A minibinder for ferrous iron transport protein A

A phenylalanine sits among the arginines of a helix near the start of ferrous iron transport protein A from Candidatus Cloacimonadota, a nonpolar ring in strongly charged surroundings. That protein was the target for a helical minibinder of 88 residues. Every structure here was computed, and every binding outcome was inferred from those models rather than measured.

Target sequence: MHSNRNRNRNRSRRFGARLFFAPKPCPCEKGECVPLKDLQEDQSAVITRNGNLATLERGLNQGMKITMFRNETSEPNLIIAVGDARYVLDRRLAAVIMVRVL

Starting binder sequence: SDPYEREVARLVRRIMRLVMRLLEEDLSPDEEERIIAKLRGYLARLRRAAAKAKLIEERRDFVENLIAIVEDLIEMVKEDIAEDRRRQ

The predicted pose of the binder on its target:
């Protein structure tokens, strides 16, 4: 009767929000952040806030350095570089990921 | 680029993937034991790589917090496994 679904719910309740990390004094509250979608091509930035678990799994977590490779505002996706890897990212997800420009 | 910073990034991705399996998948106790054994290994490597890397403060804070979260999760999973085995 007790299923893995109850275990997973309990684990997610306790640990899901912690994976987004409680902010230190957040640069975003000081006006130092922009949405990732607004990073210009060839600019580098550091991720300051990301609430999307799927992208966190791909490595887009706090303090990660990224570079914008392609950002055509008429296109639904953009391309970022993370180290030597490139990721295609939905622009709507990039709207809610915050970065500090380097 | 700093090879230790690249190692930190790789280890974080591997750790996050295993954590997401523990949060989202319907795993047997044996599978969970294998995952937490892998997580312990990755955490040890992450501590060593992070100590050598040139990490900005935000990244170091993230790594330290991730390690604490994963250690807590491992203990919770161990208790879940023990409970499941008592129920047979």

In the starting model, the binder's third helix lay along the target's phenylalanine, Phe15, and its neighbours Arg7, Arg11, Arg14 and Arg18. The beginning of that binder helix met a second target patch, from Asn61 to Met64. Each variant was made from the best design so far and compared with it, and mutations were carried forward only where stated.

The first variant carried p.Leu23Ile in the binder's first helix, where leucine had rested against target Arg11. Predicted binding was essentially unchanged. Isoleucine lay against target Ser12 and Phe15, and its backbone formed a hydrogen bond with target Asn8. The branched isomer apparently exchanged one set of contacts for another of similar worth.

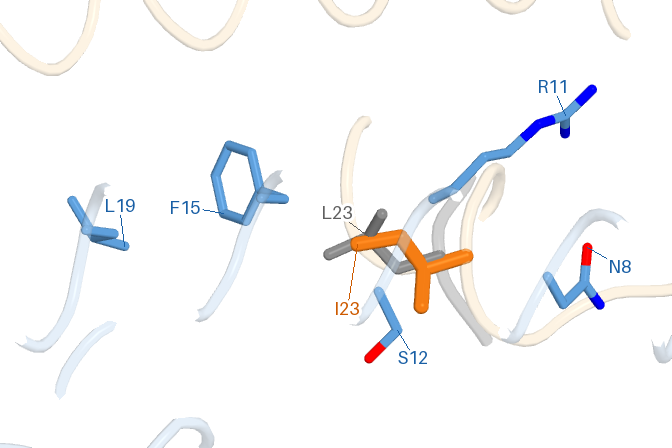
The p.Leu23Ile site, with the old side chain in gray, the new in orange, and target Arg11, Ser12 and Phe15 among the residues in blue. Here and below, any dashes link polar atoms that lie close in one sampled model; some don't hold up in repeat predictions, and the text doesn't count them.

The mutations p.Phe62Arg and p.Leu73Tyr were made together in the third helix. Phe62 had touched target Asn61 and Gln62, and Leu73 target Arg11 and Phe15. Predicted affinity fell steeply, and the binder could not be placed reliably. Either the new charge near a basic target or the bulkier ring beside its Phe15 could have been responsible.

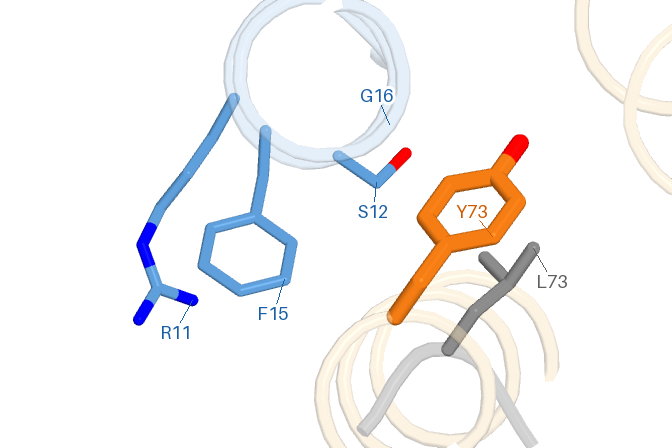
The mutation p.Leu73Tyr beside target Arg11, Ser12, Phe15 and Gly16.

Early in the third helix, p.Arg59Tyr replaced an arginine that had hydrogen-bonded to target Asn61 and the Gln62 backbone while lying over Gly63 and Met64. Computed binding went down. The model gave no dependable arrangement of the complex, leaving it unclear how the phenol ring suited this patch.

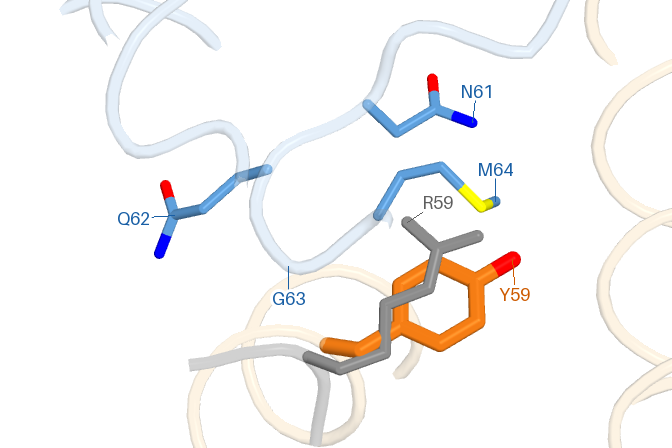
The mutation p.Arg59Tyr with target Asn61, Gln62, Gly63 and Met64.

At the end of the first helix, p.Glu24Asp shortened an acidic side chain that had only grazed target Asn8. Predicted affinity stayed about level. Aspartate kept both the charge and the marginal contact, so the interface probably had little to gain or lose.

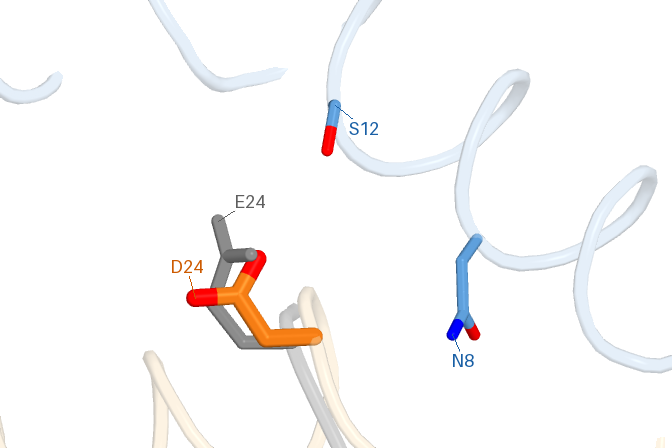
The mutation p.Glu24Asp near target Asn8 and Ser12.

Another variant combined p.Leu23Val, at the leucine beside target Arg11, with p.Ala50Leu, at a second-helix position lacking any persistent target contact. Computed binding hardly moved. Valine touched target Arg11 and Ser12 and made a backbone hydrogen bond to Asn8, while the binder's Leu50 remained uninvolved. Position 23 seemed to accept aliphatic side chains of several shapes.

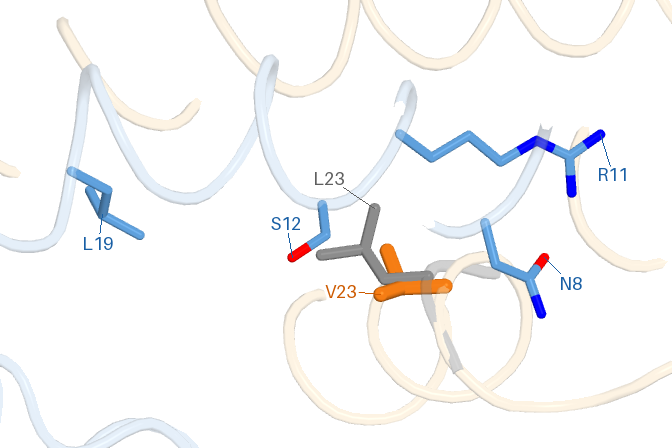
The mutation p.Leu23Val with target Asn8, Arg11, Ser12 and Leu19.

The mutation p.Phe62Glu put a carboxylate in place of the ring that had lain against target Asn61 and Gln62. Predicted binding was greatly reduced, and no trustworthy bound position emerged. Both variants with a charge here had now fared badly, suggesting a need for nonpolar surface: a charged group gives up its surrounding water only at considerable cost.

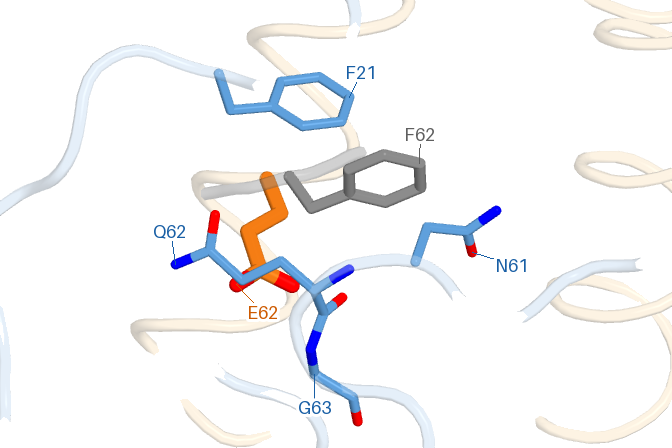
The p.Phe62Glu variant laid onto the earlier design's pose, with target Phe21, Asn61, Gln62 and Gly63.

With p.Arg59Phe, the arginine that hydrogen-bonded to target Asn61 and Gln62 and covered Gly63 and Met64 was replaced again. Predicted affinity rose, and this variant became the best design so far. Phenylalanine gave up the hydrogen bonds but still covered target Gly63 and Met64. Nearby, binder Ile56 reached target Gly63, binder Glu58 gained a backbone hydrogen bond with target Gln62, and binder Phe62 reached target Leu19. A flat nonpolar ring probably let this region settle more closely. Tyrosine differs only by a hydroxyl, which may have lacked room or a partner.

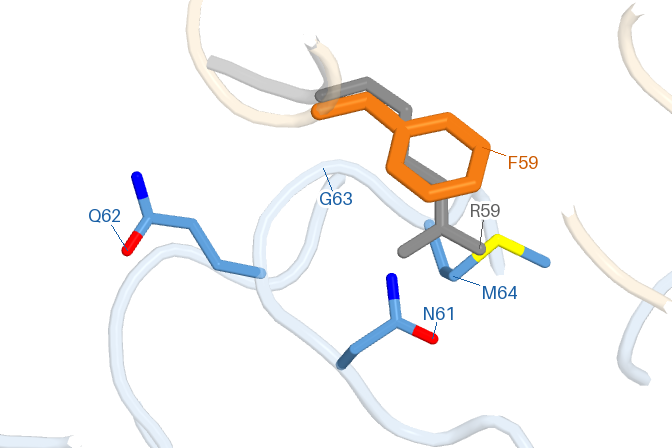
The mutation p.Arg59Phe with target Asn61, Gln62, Gly63 and Met64.

With Phe59 carried forward, p.Ala9Met enlarged a first-helix residue that touched target Met64. Predicted affinity was lower. The methionine kept that contact, but binder Glu58 lost its backbone hydrogen bond with target Gln62, and binder Val70 parted from target Phe15. The longer side chain may have wedged the proteins slightly apart.

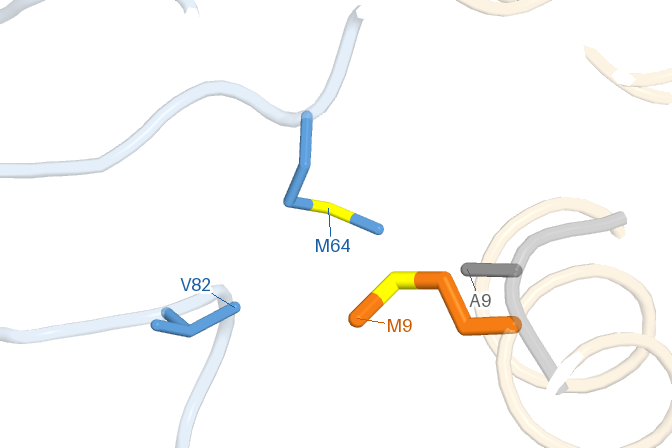
The mutation p.Ala9Met beside target Met64 and Val82.

One helical turn along, p.Val12Asp changed a valine that had made only glancing contact with target Asn61. Computed binding went down sharply, and the binder's placement became uncertain. So faint a contact did not explain the loss. Aspartate is a poor helix former and is costly to bury, so it may have disturbed the binder's own fold.

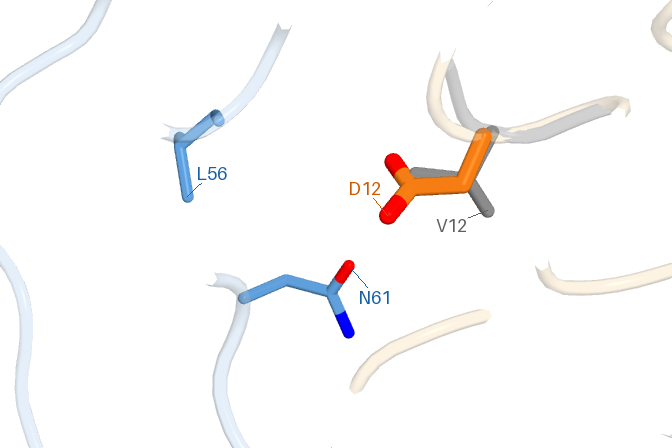
The p.Val12Asp variant laid onto the earlier design's pose, with target Leu56 and Asn61.

In the third helix, p.Val77Gln put an amide where valine had leaned on target Arg11. Predicted binding was much the same. Glutamine hydrogen-bonded to that arginine, but binder Leu22, Glu25 and Leu27 lost backbone hydrogen bonds with target Arg11, Asn8 and Asn4, respectively. The gain and the losses plausibly cancelled.

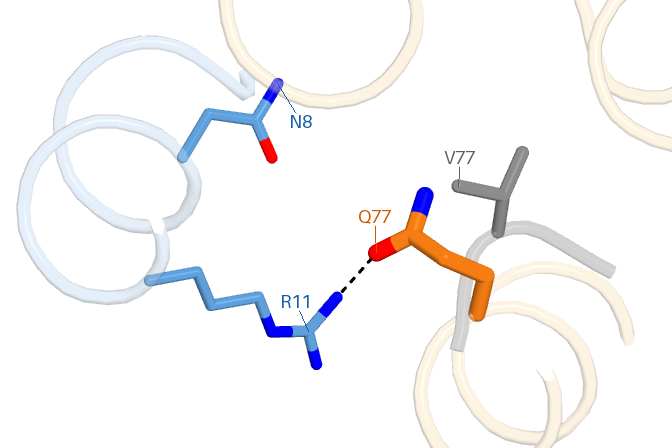
The mutation p.Val77Gln with target Asn8 and Arg11.

The mutations p.Ala9Met and p.Leu23Ile were then combined. The alanine had touched target Met64, and the leucine by now lay against target Arg11 and Ser12, with a backbone hydrogen bond to Asn8. Predicted affinity was far lower, and the complex could not be modelled with confidence. Methionine was the likelier cause, given its effect alone, but the separate results did not account for the size of the drop.

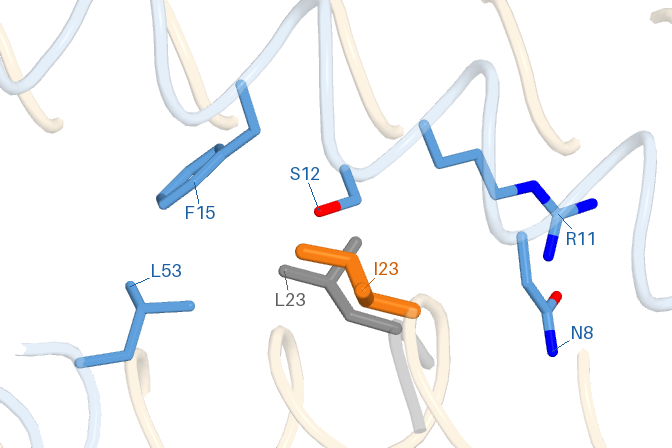
The mutation p.Leu23Ile with target Asn8, Arg11, Ser12, Phe15 and Leu53.

A third-helix variant paired p.Asn65Leu with p.Asp84Glu. The asparagine had hydrogen-bonded to the backbone of target Arg18, and the aspartate had formed a salt bridge with target Arg7. Computed binding held roughly steady. Leucine settled against target Leu19, the new glutamate found no lasting partner, and target Arg7 paired with binder Glu32. The fresh contacts may have offset those surrendered.

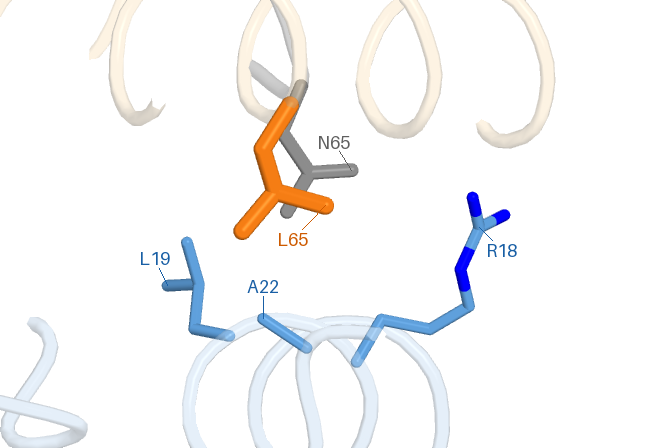
The mutation p.Asn65Leu beside target Arg18, Leu19 and Ala22.

The mutation p.Phe62Ala removed the ring that now spanned target Leu19, Asn61 and Gln62. Predicted binding was reduced. Alanine touched only target Gly63, and although new salt bridges formed elsewhere, binder Met16 and Val19 lost target Phe15, and binder Arg13 lost target Gly59. Since no charge had been introduced, the ring's bulk itself seemed to help seat the binder across both patches.

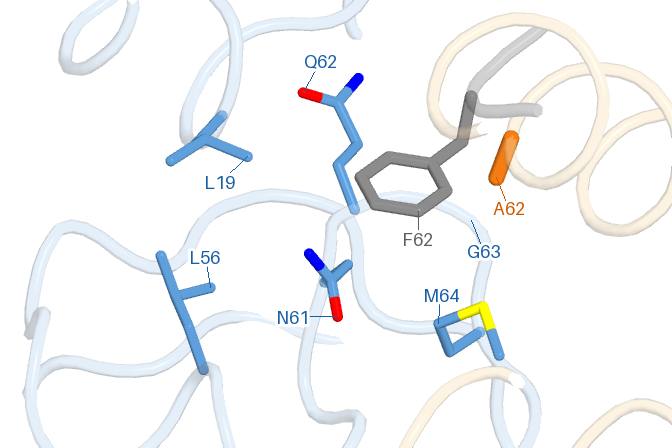
The mutation p.Phe62Ala with target Leu19, Leu56 and Asn61 through Met64.

The mutations p.Ile69Ala and p.Asp80Ser came together in the third helix. The isoleucine had lain among target Phe15, Arg18 and Leu19, and the aspartate had formed salt bridges with target Arg7 and Arg11. Predicted affinity rose greatly, making this the best design so far, and both mutations were carried forward.

Alanine touched the same target residues as isoleucine, while serine stayed against target Arg7 and hydrogen-bonded to Arg11. Binder Asn65 and Leu66 now reached target Leu19, and that asparagine moved a hydrogen bond from the target backbone at Arg18 to the backbone at Phe21. A smaller residue at position 69 may have let the helices approach more closely, but neither mutation was tested alone, so the credit belonged to the pair.

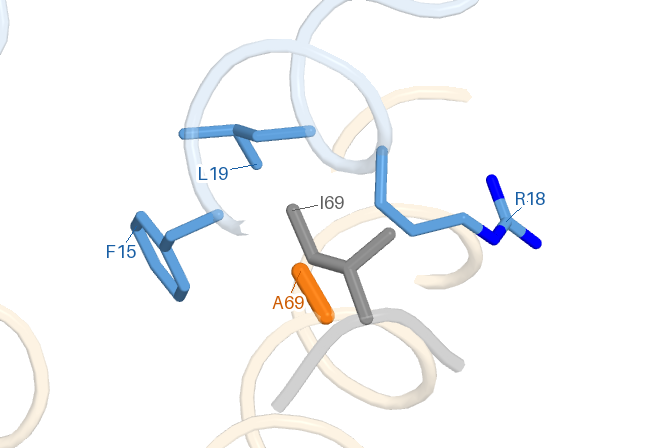
The mutation p.Ile69Ala with target Phe15, Arg18 and Leu19.

In the first helix, p.Arg17Lys replaced a residue that only brushed target Glu57. Predicted affinity showed no clear change. Lysine brushed the same glutamate, and one positive side chain presumably served as well as another at the rim of the interface.

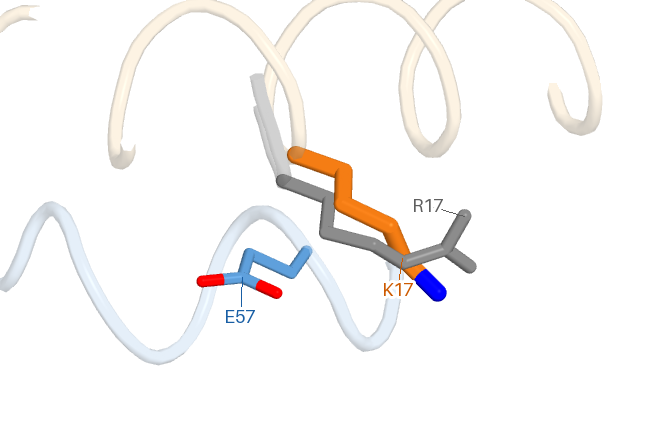
The mutation p.Arg17Lys near target Glu57.

The mutations p.Leu23His and p.Val77Asp altered a leucine lying against target Arg11 and Ser12 and a valine that now scarcely reached that arginine. Computed binding went down. Histidine kept the leucine's contacts and added target Phe15 and a backbone hydrogen bond to Asn8, while aspartate formed a salt bridge with target Arg11. However, binder Ser80 lost its hydrogen bond to that arginine, and binder Ala68 left target Arg18. The new polar groups may have cost more to dehydrate than their contacts returned, though their effects could not be separated.

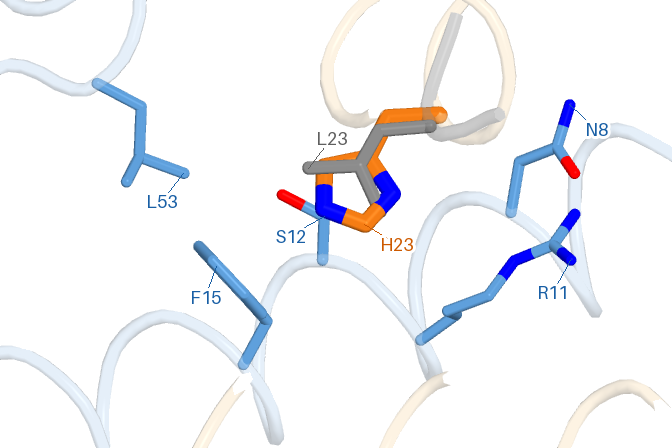
The mutation p.Leu23His with target Asn8, Arg11, Ser12, Phe15 and Leu53.

Another variant joined p.Arg13Asn to p.Asp84Glu. The first-helix arginine had stretched along target Glu57, Arg58 and Gly59, and the aspartate had paired with target Arg7. Predicted affinity fell. Asparagine merely skimmed the target from Leu56 to Gly59, and glutamate again made no stable contact. Because p.Asp84Glu had earlier been part of a neutral variant, lost reach at position 13 was the more plausible cause, although no variant isolated it.

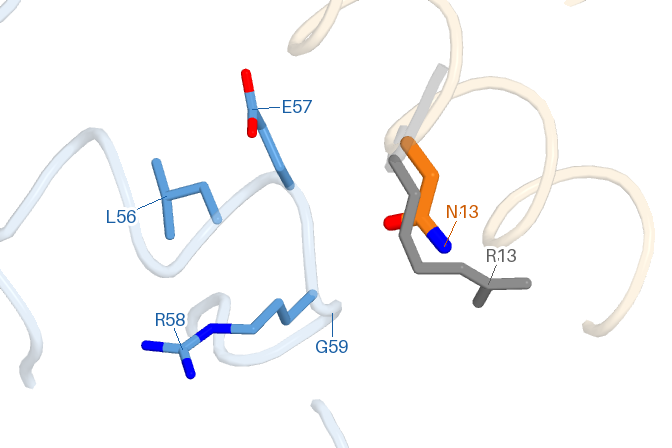
The mutation p.Arg13Asn with target Leu56, Glu57, Arg58 and Gly59.

The mutation p.Val19Lys replaced a first-helix valine that rested on target Phe15. Predicted binding was severely reduced, and the model offered no convincing bound arrangement. A long, positive side chain was probably ill suited to a nonpolar contact on an arginine-rich helix.

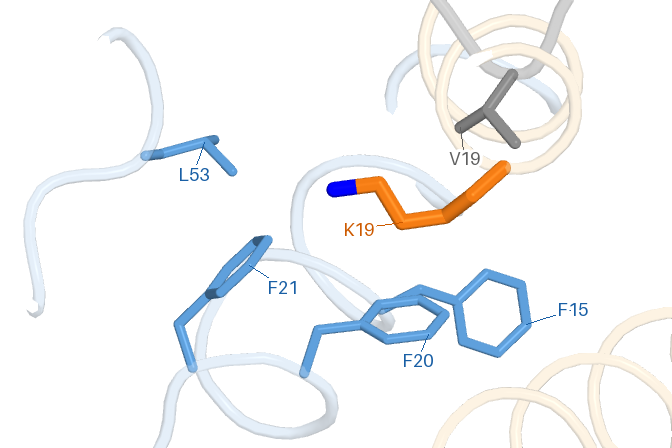
The mutation p.Val19Lys with target Phe15, Phe20, Phe21 and Leu53.

The best design overall carried p.Arg59Phe, p.Ile69Ala and p.Asp80Ser. Its predicted affinity was far higher than that of the starting binder, and its interface was modelled with confidence.

Final binder sequence: SDPYEREVARLVRRIMRLVMRLLEEDLSPDEEERIIAKLRGYLARLRRAAAKAKLIEEFRDFVENLIAAVEDLIEMVKESIAEDRRRQ

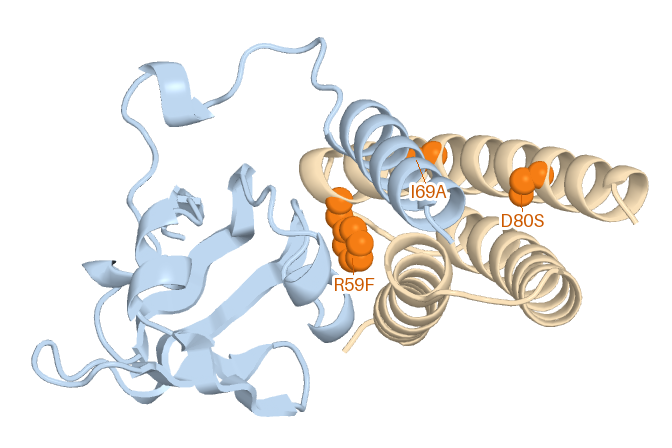
The whole final complex, with the target in pale blue, the binder in pale orange and the side chains that differ from the start as orange spheres.

The predictions favored a close nonpolar fit around target Phe15 and Leu19, supplied by binder Met16, Val19, Leu66, Ala69, Val70 and Leu73. At the second patch they favored phenylalanine at binder positions 59 and 62, the former over target Gly63 and Met64 and the latter linking target Leu19 with Leu56, Asn61 and Gln62. Small residues suited binder position 9 and, as a pair, positions 69 and 80, whereas position 13 appeared to need arginine's reach. Polar binder residues met the target's arginines, with Glu32 and Ser80 at target Arg11 and Asp84 at target Arg7, and conservative changes were tolerated at binder positions 17, 23 and 24.

The predictions disfavored the charges tried at binder positions 12, 19 and 62, loss of the ring at 62, a ring hydroxyl at 59 and added bulk at 9. Variants offering target Arg11 another polar partner from binder position 77 brought no gain, so a snug, largely nonpolar fit appeared to count for more than added hydrogen bonds or salt bridges.